Scientist: The target is large ribosomal subunit protein eL22: SSTIPPLLKKQSTKGGKKKKQILKFTLDCTHPVEDGIMDAANFEQFLQERIKVNGKAGNLGGGAIAIERSKSKITVTSEVPLSKRYLKYLTKKYLKKNNLRDWLRVVANTKESYELRYFQINQDEEEEEDED

The starting nanobody, numbered sequentially along its chain, is: QVQLQESGGGLVQAGSSLRLACAATGSFIEIVLGGWYRQAPGKQRGMVAIINESGSTLYADSVKGRFTISRDNAKNTVYLQMNSLKPEDTATYYCHARVSDEDNTDGELDRYWGQGTQVTVSS

Backbone model:
């Protein structure tokens, strides 16, 4: 039988399986936790209860999302689409629920992470203008 | 260089009041978060009260209604007014501050502790 060049067939050319993409985001709560104003375990539990997958909260997508905490850093690992911005939104809701919005901002420090930083009147006003 | 100097501790009887002060020294510094922590013998250091730049405060449950934290920005000083003192308030009290200065360009706040002042409340 004739063979197709390897570039074209990849031969055994496989069916169109998508590569599994693992997303990993870190929420760094070190400063407020070490200062005693935030409980990292409580925040971890809040995330477990509130992250929605396909409109359903409370089961982390049947195991598609894993939440792990190492001291004051929380890592969210996802086998399904999960946006970094959604985690910012949930973190802000946690801060509001716990009366911490006057204290903490959720700041991106890398592409895959957020840090909770204390609000600074002059610097936070300047950053908000620049983000516009 | 930032230094925190505590004052106001002492030995008092239960029901008495004390006022602690913590002055931060350094050129062009600003206290972004000020606080008081305490450590009794054999215990871990724990938060008592904290205050931010806008004047928002948080207190440990054990001191709510009895202690008041305040600040004087012109003096870079944080105060803890302690009323209705109990023997269980006996501890070394430490001033804590996170500060900014003109060299802090990334929003990261340096953390400082005082050397501690003893508060002893006799029954």
């Amino acid at each position: 039988s004739s063979t197709i060049p390897p570039l074209l067939k990849k031969q055994s050319t496989k069916g169109g399986k998508k590569k599994k993409q693992i997303l990993k985001f870190t929420l760094d709560c070190t400063h407020p936790v070490e200062d005693g104003i935030m409980d990292a375990a409580n925040f971890e539990q809040f995330l477990q209860e509130r992250i929605k997958v396909n409109g359903k909260a409370g089961n982390l997508g049947g195991g598609a999302i894993a939440i792990e905490r190492s001291k004051s850093k929380i890592t969210v690992t996802s086998e399904v689409p999960l946006s970094k911005r959604y985690l910012k939104y949930l973190t802000k809701k946690y801060l509001k629920k716990n009366n911490l919005r006057d204290w903490l901002r959720v700041v991106a420090n890398t592409k895959e992470s957020y840090e909770l930083r204390y609000f600074q009147i002059n610097q936070d006003e300047e950053e908000e203008e620049d983000e516009d | 260089q930032v230094q925190l100097q505590e004052s106001g501790g002492g030995l008092v009887q239960a029901g008495s009041s004390l006022r602690l002060a913590c002055a931060a020294t350094g050129s062009f510094i600003e206290i972004v978060l000020g606080g008081w922590y305490r450590q009794a013998p054999g215990k871990q250091r724990g938060m008592v009260a904290i205050i931010n730049e806008s004047g928002s405060t948080l207190y440990a449950d054990s001191v709510k209604g009895r202690f008041t934290i305040s600040r004087d920005n012109a003096k870079n000083t944080v105060y803890l007014q302690m009323n209705s003192l109990k023997p269980e308030d006996t501890a070394t009290y430490y001033c804590h501050a996170r500060v900014s200065d003109e060299d802090n360009t990334d929003g990261e706040l340096d953390r400082y502790w005082g050397q501690g002042t003893q508060v002893t409340v006799s029954s």

Colleague: All structures here are modelled, and every effect on binding is predicted from them rather than measured.

Scientist: What does Val32 to Ser do in the binder's CDR1?

Colleague: It ranks far worse. Valine rests against the target's Gln120, whereas the serine candidate cannot be placed reliably. Losing nonpolar surface may be the cause, but there are no new contacts to judge by.

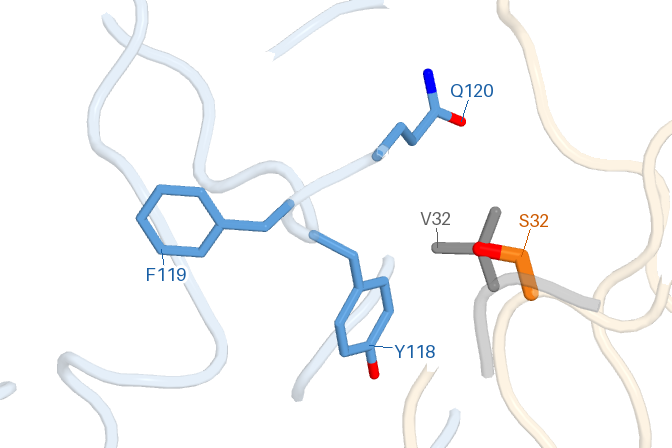
Val32 to Ser, with the old side chain gray, the new one orange, and target Tyr118, Phe119 and Gln120 blue. Here and below, any dashes link polar atoms that lie close in one sampled model; a bond that most other predictions lack is treated as absent in the text.

Scientist: And Thr105 to Tyr, in CDR3?

Colleague: That is expected to reduce affinity. Threonine has no consistent target contact, and tyrosine only grazes target Gln123, so the contacts do not explain the loss.

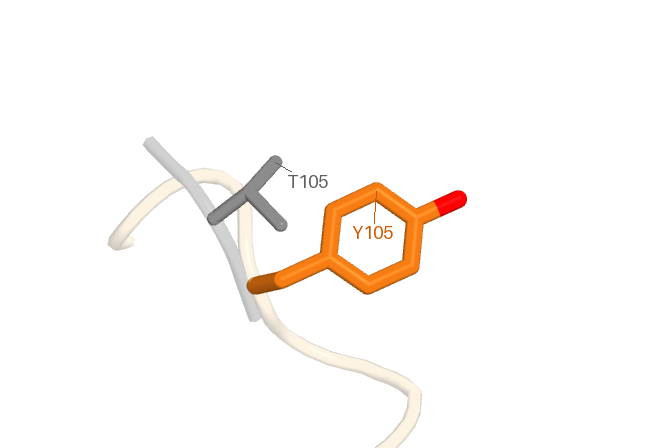
Thr105 to Tyr, with no target residue near enough to draw.

Scientist: How about Ser100 to Gln, in the same loop?

Colleague: It ranks better and becomes the parent sequence. Serine just brushes target Gln120, while glutamine hydrogen-bonds to it, probably thanks to its longer reach.

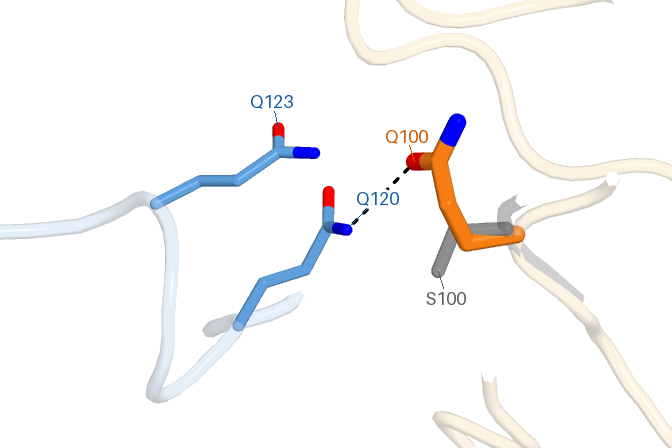
Ser100 to Gln beside target Gln120 and Gln123.

Scientist: What follows from Arg98 to Tyr, also in CDR3?

Colleague: Binding is predicted to weaken greatly. Arginine lies against target His31, Asp35 and Tyr118 and forms salt bridges with the helix residues Glu34 and Asp35. Neutral tyrosine cannot pair with those charges, which may be why no dependable binding geometry emerges.

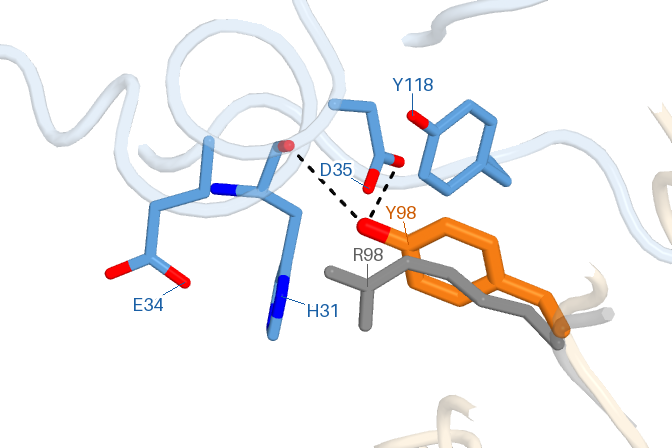
Arg98 to Tyr among target His31, Glu34, Asp35 and Tyr118.

Scientist: What about Asn52 to Met in CDR2, together with Arg98 to His?

Colleague: The pair ranks far lower, and its placement is uncertain. Asn52 normally touches target Trp103 and hydrogen-bonds to the Asp102 backbone. Methionine lacks that amide, and histidine is shorter than arginine and mostly neutral, so either substitution could contribute.

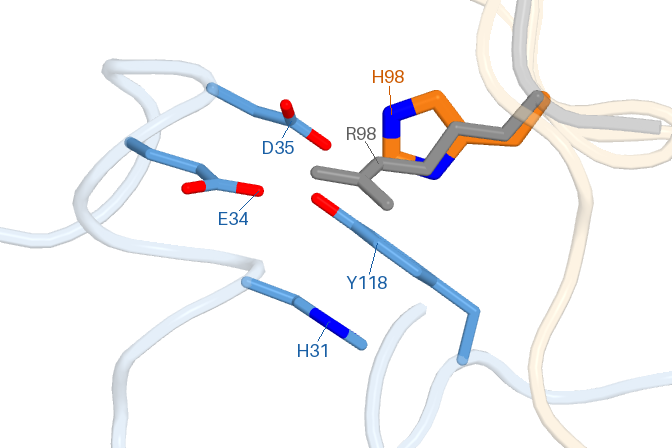
Arg98 to His, overlaid on the earlier design's pose, with target His31, Glu34, Asp35 and Tyr118.

Scientist: And Ser56 to Asn, in CDR2?

Colleague: The ranking is about the same, so serine stays. Both contact target Trp103, but only serine hydrogen-bonds to Asp102, suggesting that this bond matters little.

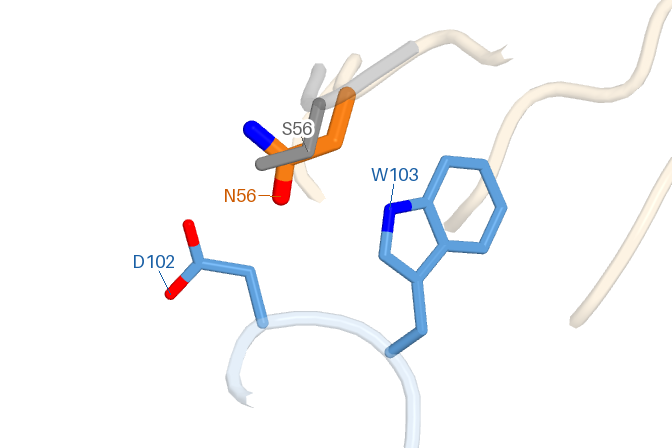
Ser56 to Asn near target Asp102 and Trp103.

Scientist: How does Asp106 to Leu fare in CDR3?

Colleague: It is computed to be favorable and joins Gln100 in the parent sequence. Aspartate only skims target Arg117, whereas leucine settles against target Gln123. A close approach between the negative charges of binder Glu108 and target Glu115 also disappears. The gain may owe as much to removing aspartate from the loop as to adding leucine.

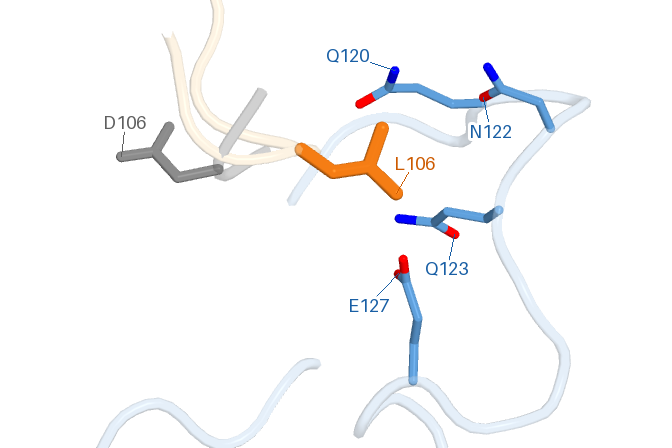
Asp106 to Leu with target Gln120, Asn122, Gln123 and Glu127.

Scientist: What of Ser56 to Gly combined with Leu109 to Pro in CDR3?

Colleague: That candidate ranks worse. Glycine keeps little of serine's contact with target Trp103, and proline meets target Gln120 where leucine met Tyr118. Binder Asn52 loses its bond to the target backbone, and Leu106 leaves target Gln123. New hydrogen bonds from binder His96 to target Asp35 and from Arg98 to the target's His31 backbone apparently do not compensate, nor does binder Glu108 touching His31. Neither substitution can be blamed alone.

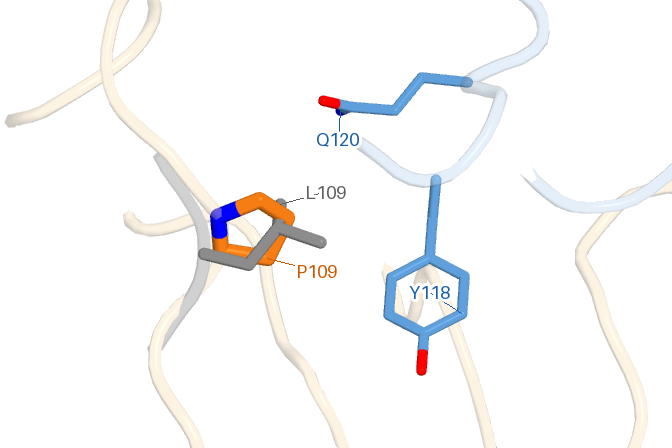
Leu109 to Pro beside target Tyr118 and Gln120.

Scientist: And Arg98 to Phe?

Colleague: It is expected to reduce affinity sharply, and no trustworthy complex emerges. A ring offers bulk, but presumably cannot replace arginine's salt bridges to target Glu34 and Asp35.

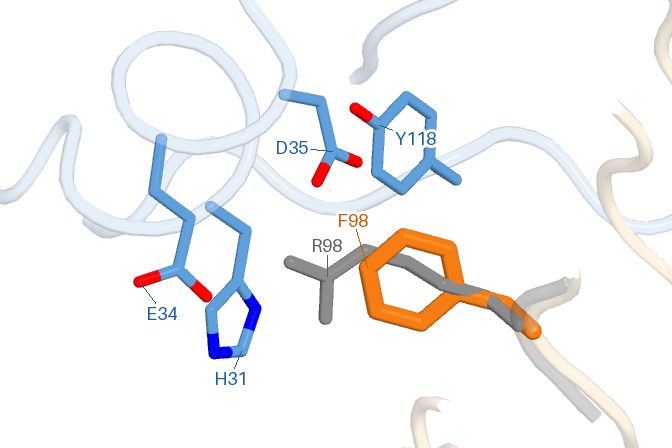
Arg98 to Phe, overlaid on the earlier design's pose, with target His31, Glu34, Asp35 and Tyr118.

Scientist: What happens with Leu109 to Lys?

Colleague: It ranks lower. Lysine contacts target His31 instead of Tyr118, and binder Leu106 loses target Gln123. As with proline, the aromatic contact goes, suggesting that leucine's nonpolar side chain suits that ring.

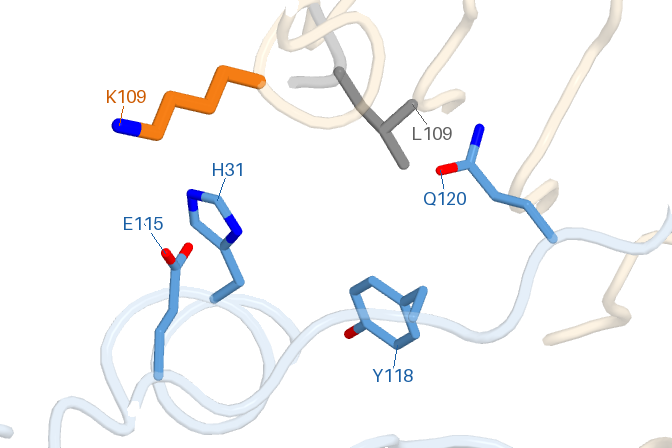
Leu109 to Lys with target His31, Glu115, Tyr118 and Gln120.

Scientist: How about Val32 to His?

Colleague: This is predicted to weaken binding. Histidine keeps the contact with target Gln120 and adds a hydrogen bond to the Phe119 backbone, while binder Leu106 slips off target Gln123. Taken with serine, it suggests that a compact nonpolar residue fits here better than a polar one.

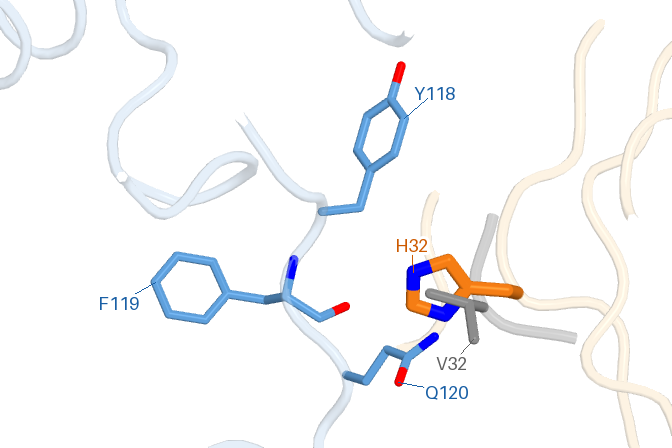
Val32 to His near target Tyr118, Phe119 and Gln120.

Scientist: And Arg98 to His on its own?

Colleague: It ranks far worse. Histidine touches target Tyr118 and hydrogen-bonds to Asp35, but arginine's salt bridges vanish. Binder Leu109 loses target Tyr118, and binder Arg111 loses its packing and backbone hydrogen bond at target Glu34. Binder Met47, His96 and Arg111 gain contacts with target Ile37, Asp35 and His31, respectively, yet the missing positive charge probably outweighs them.

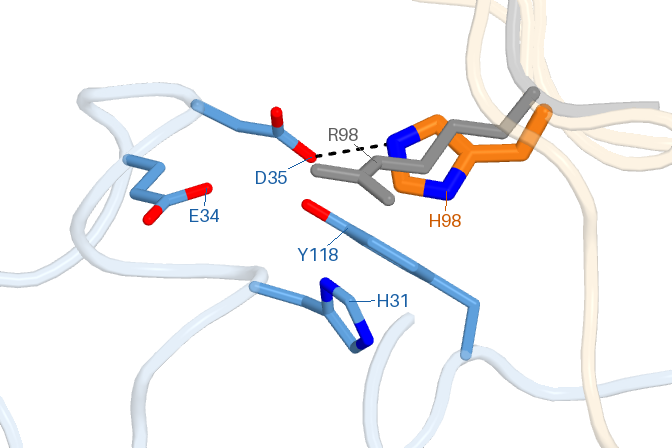
Arg98 to His among target His31, Glu34, Asp35 and Tyr118.

Scientist: What about Leu33 to Val in CDR1 with Leu58 to Lys in CDR2?

Colleague: Together they are expected to enhance affinity, and both enter the parent sequence. Valine keeps target Tyr118 but gives up Trp103. Lysine retains target Ile37 and Trp103, adds Leu100 and hydrogen-bonds to the Asn99 backbone. Its carbon chain plausibly does leucine's job while its tip supplies the polar bond, though neither substitution is isolated.

Elsewhere, binder Met47 meets target Gly36 and Ser56 bonds to target Asp102, while Arg111 loses its salt bridge to target Asp35 and its bond to the Glu34 backbone.

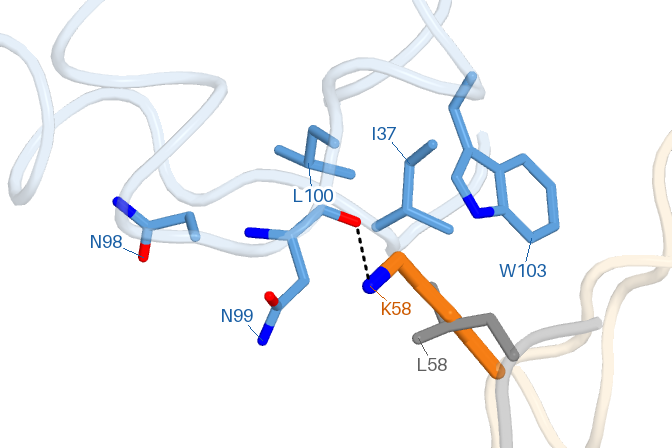
Leu58 to Lys with target Ile37, Asn98, Asn99, Leu100 and Trp103.

Scientist: And Glu53 to Met in CDR2, with Leu106 to Glu?

Colleague: Predicted affinity is essentially unchanged, and neither is kept. Methionine still touches target Ile121 and adds Gln120, but loses glutamate's bond to the Ile121 backbone. Position 106 trades target Gln123 for a hydrogen bond from its own backbone to target Arg117. Binder Glu30 gains contact with Ile121, while Gln100 leans on Gln120 and bonds to the Ile121 backbone. Gains and losses may cancel.

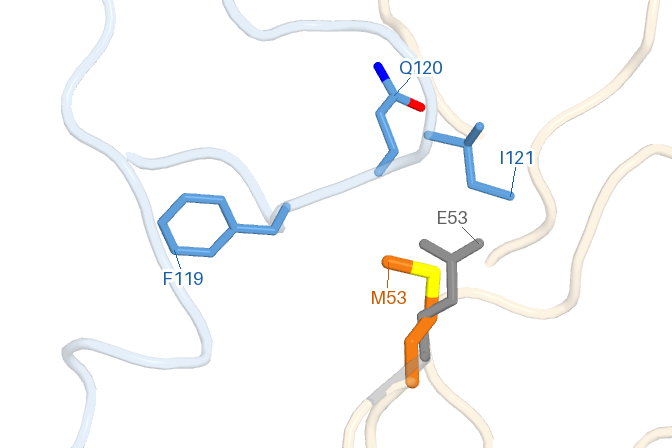
Glu53 to Met beside target Phe119, Gln120 and Ile121.

Scientist: What does Leu106 to Ser do?

Colleague: It ranks about level, so leucine remains. Serine makes no lasting target contact, while the binder's Gly107 backbone gains a hydrogen bond to target Gln120. Leucine's contact with target Gln123 therefore looks dispensable.

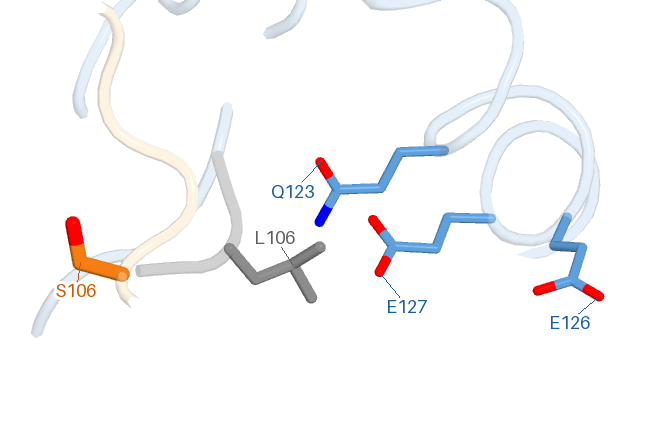
Leu106 to Ser near target Gln123, Glu126 and Glu127.

Scientist: And Ile50 to Val, in CDR2?

Colleague: That is computed to be neutral and is not carried forward. The shorter side chain keeps target Trp103 but loses Ile37. This may be offset as binder Gly107 and Leu109 engage target Gln120 and Arg111 regains its salt bridge to target Asp35.

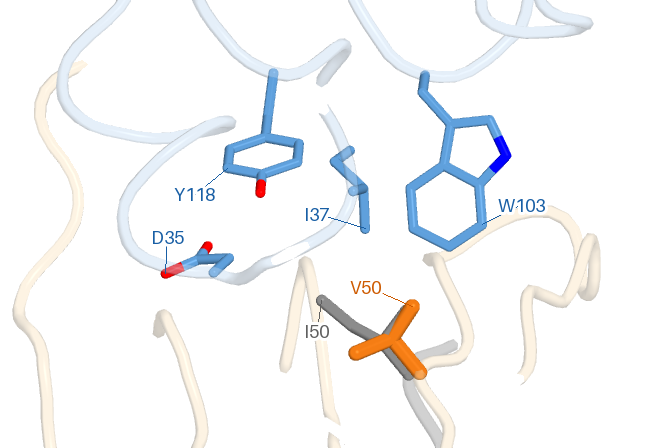
Ile50 to Val with target Asp35, Ile37, Trp103 and Tyr118.

Scientist: Which candidate ranks highest overall?

Colleague: The one carrying Leu33 to Val, Leu58 to Lys, Ser100 to Gln and Asp106 to Leu. It ranks far better than the start, with a confidently predicted interface.

Its sequence is: QVQLQESGGGLVQAGSSLRLACAATGSFIEIVVGGWYRQAPGKQRGMVAIINESGSTKYADSVKGRFTISRDNAKNTVYLQMNSLKPEDTATYYCHARVQDEDNTLGELDRYWGQGTQVTVSS

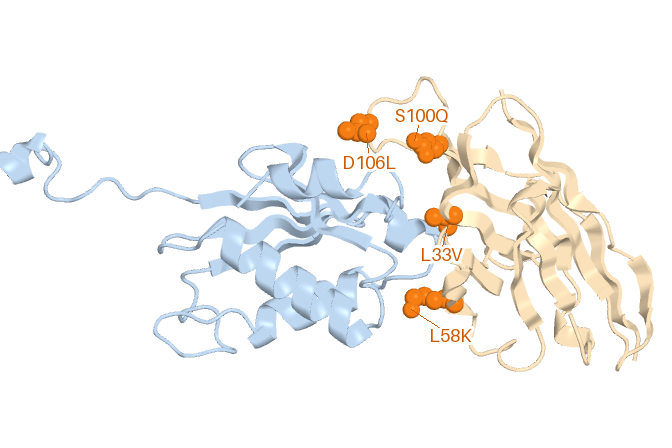
The final complex, with the target pale blue, the binder pale orange and side chains that differ from the start as orange spheres.

Scientist: So what does this target want from a binder?

Colleague: Above all, the predictions favor arginine at binder position 98, facing the acidic target residues Glu34 and Asp35, with binder Tyr37 and Arg111 alongside. They also favor nonpolar Val32 against target Gln120 and Leu109 against target Tyr118.

Binder Ile50, Asn52, Ser56 and Lys58 gather around target Trp103, with valine tolerated at 50 and asparagine at 56. Lys58 is favored in combination with Val33. Position 100 benefits from a polar side chain long enough to reach target Gln120. At 106, leucine ranks above aspartate, though serine does about as well as leucine.

The predictions argue against tyrosine, phenylalanine or histidine at 98, serine or histidine at 32, tyrosine at 105, lysine at 109, and Gly56 paired with Pro109. Extra hydrogen bonds do not rescue the candidates that give up Arg98, Val32 or Leu109.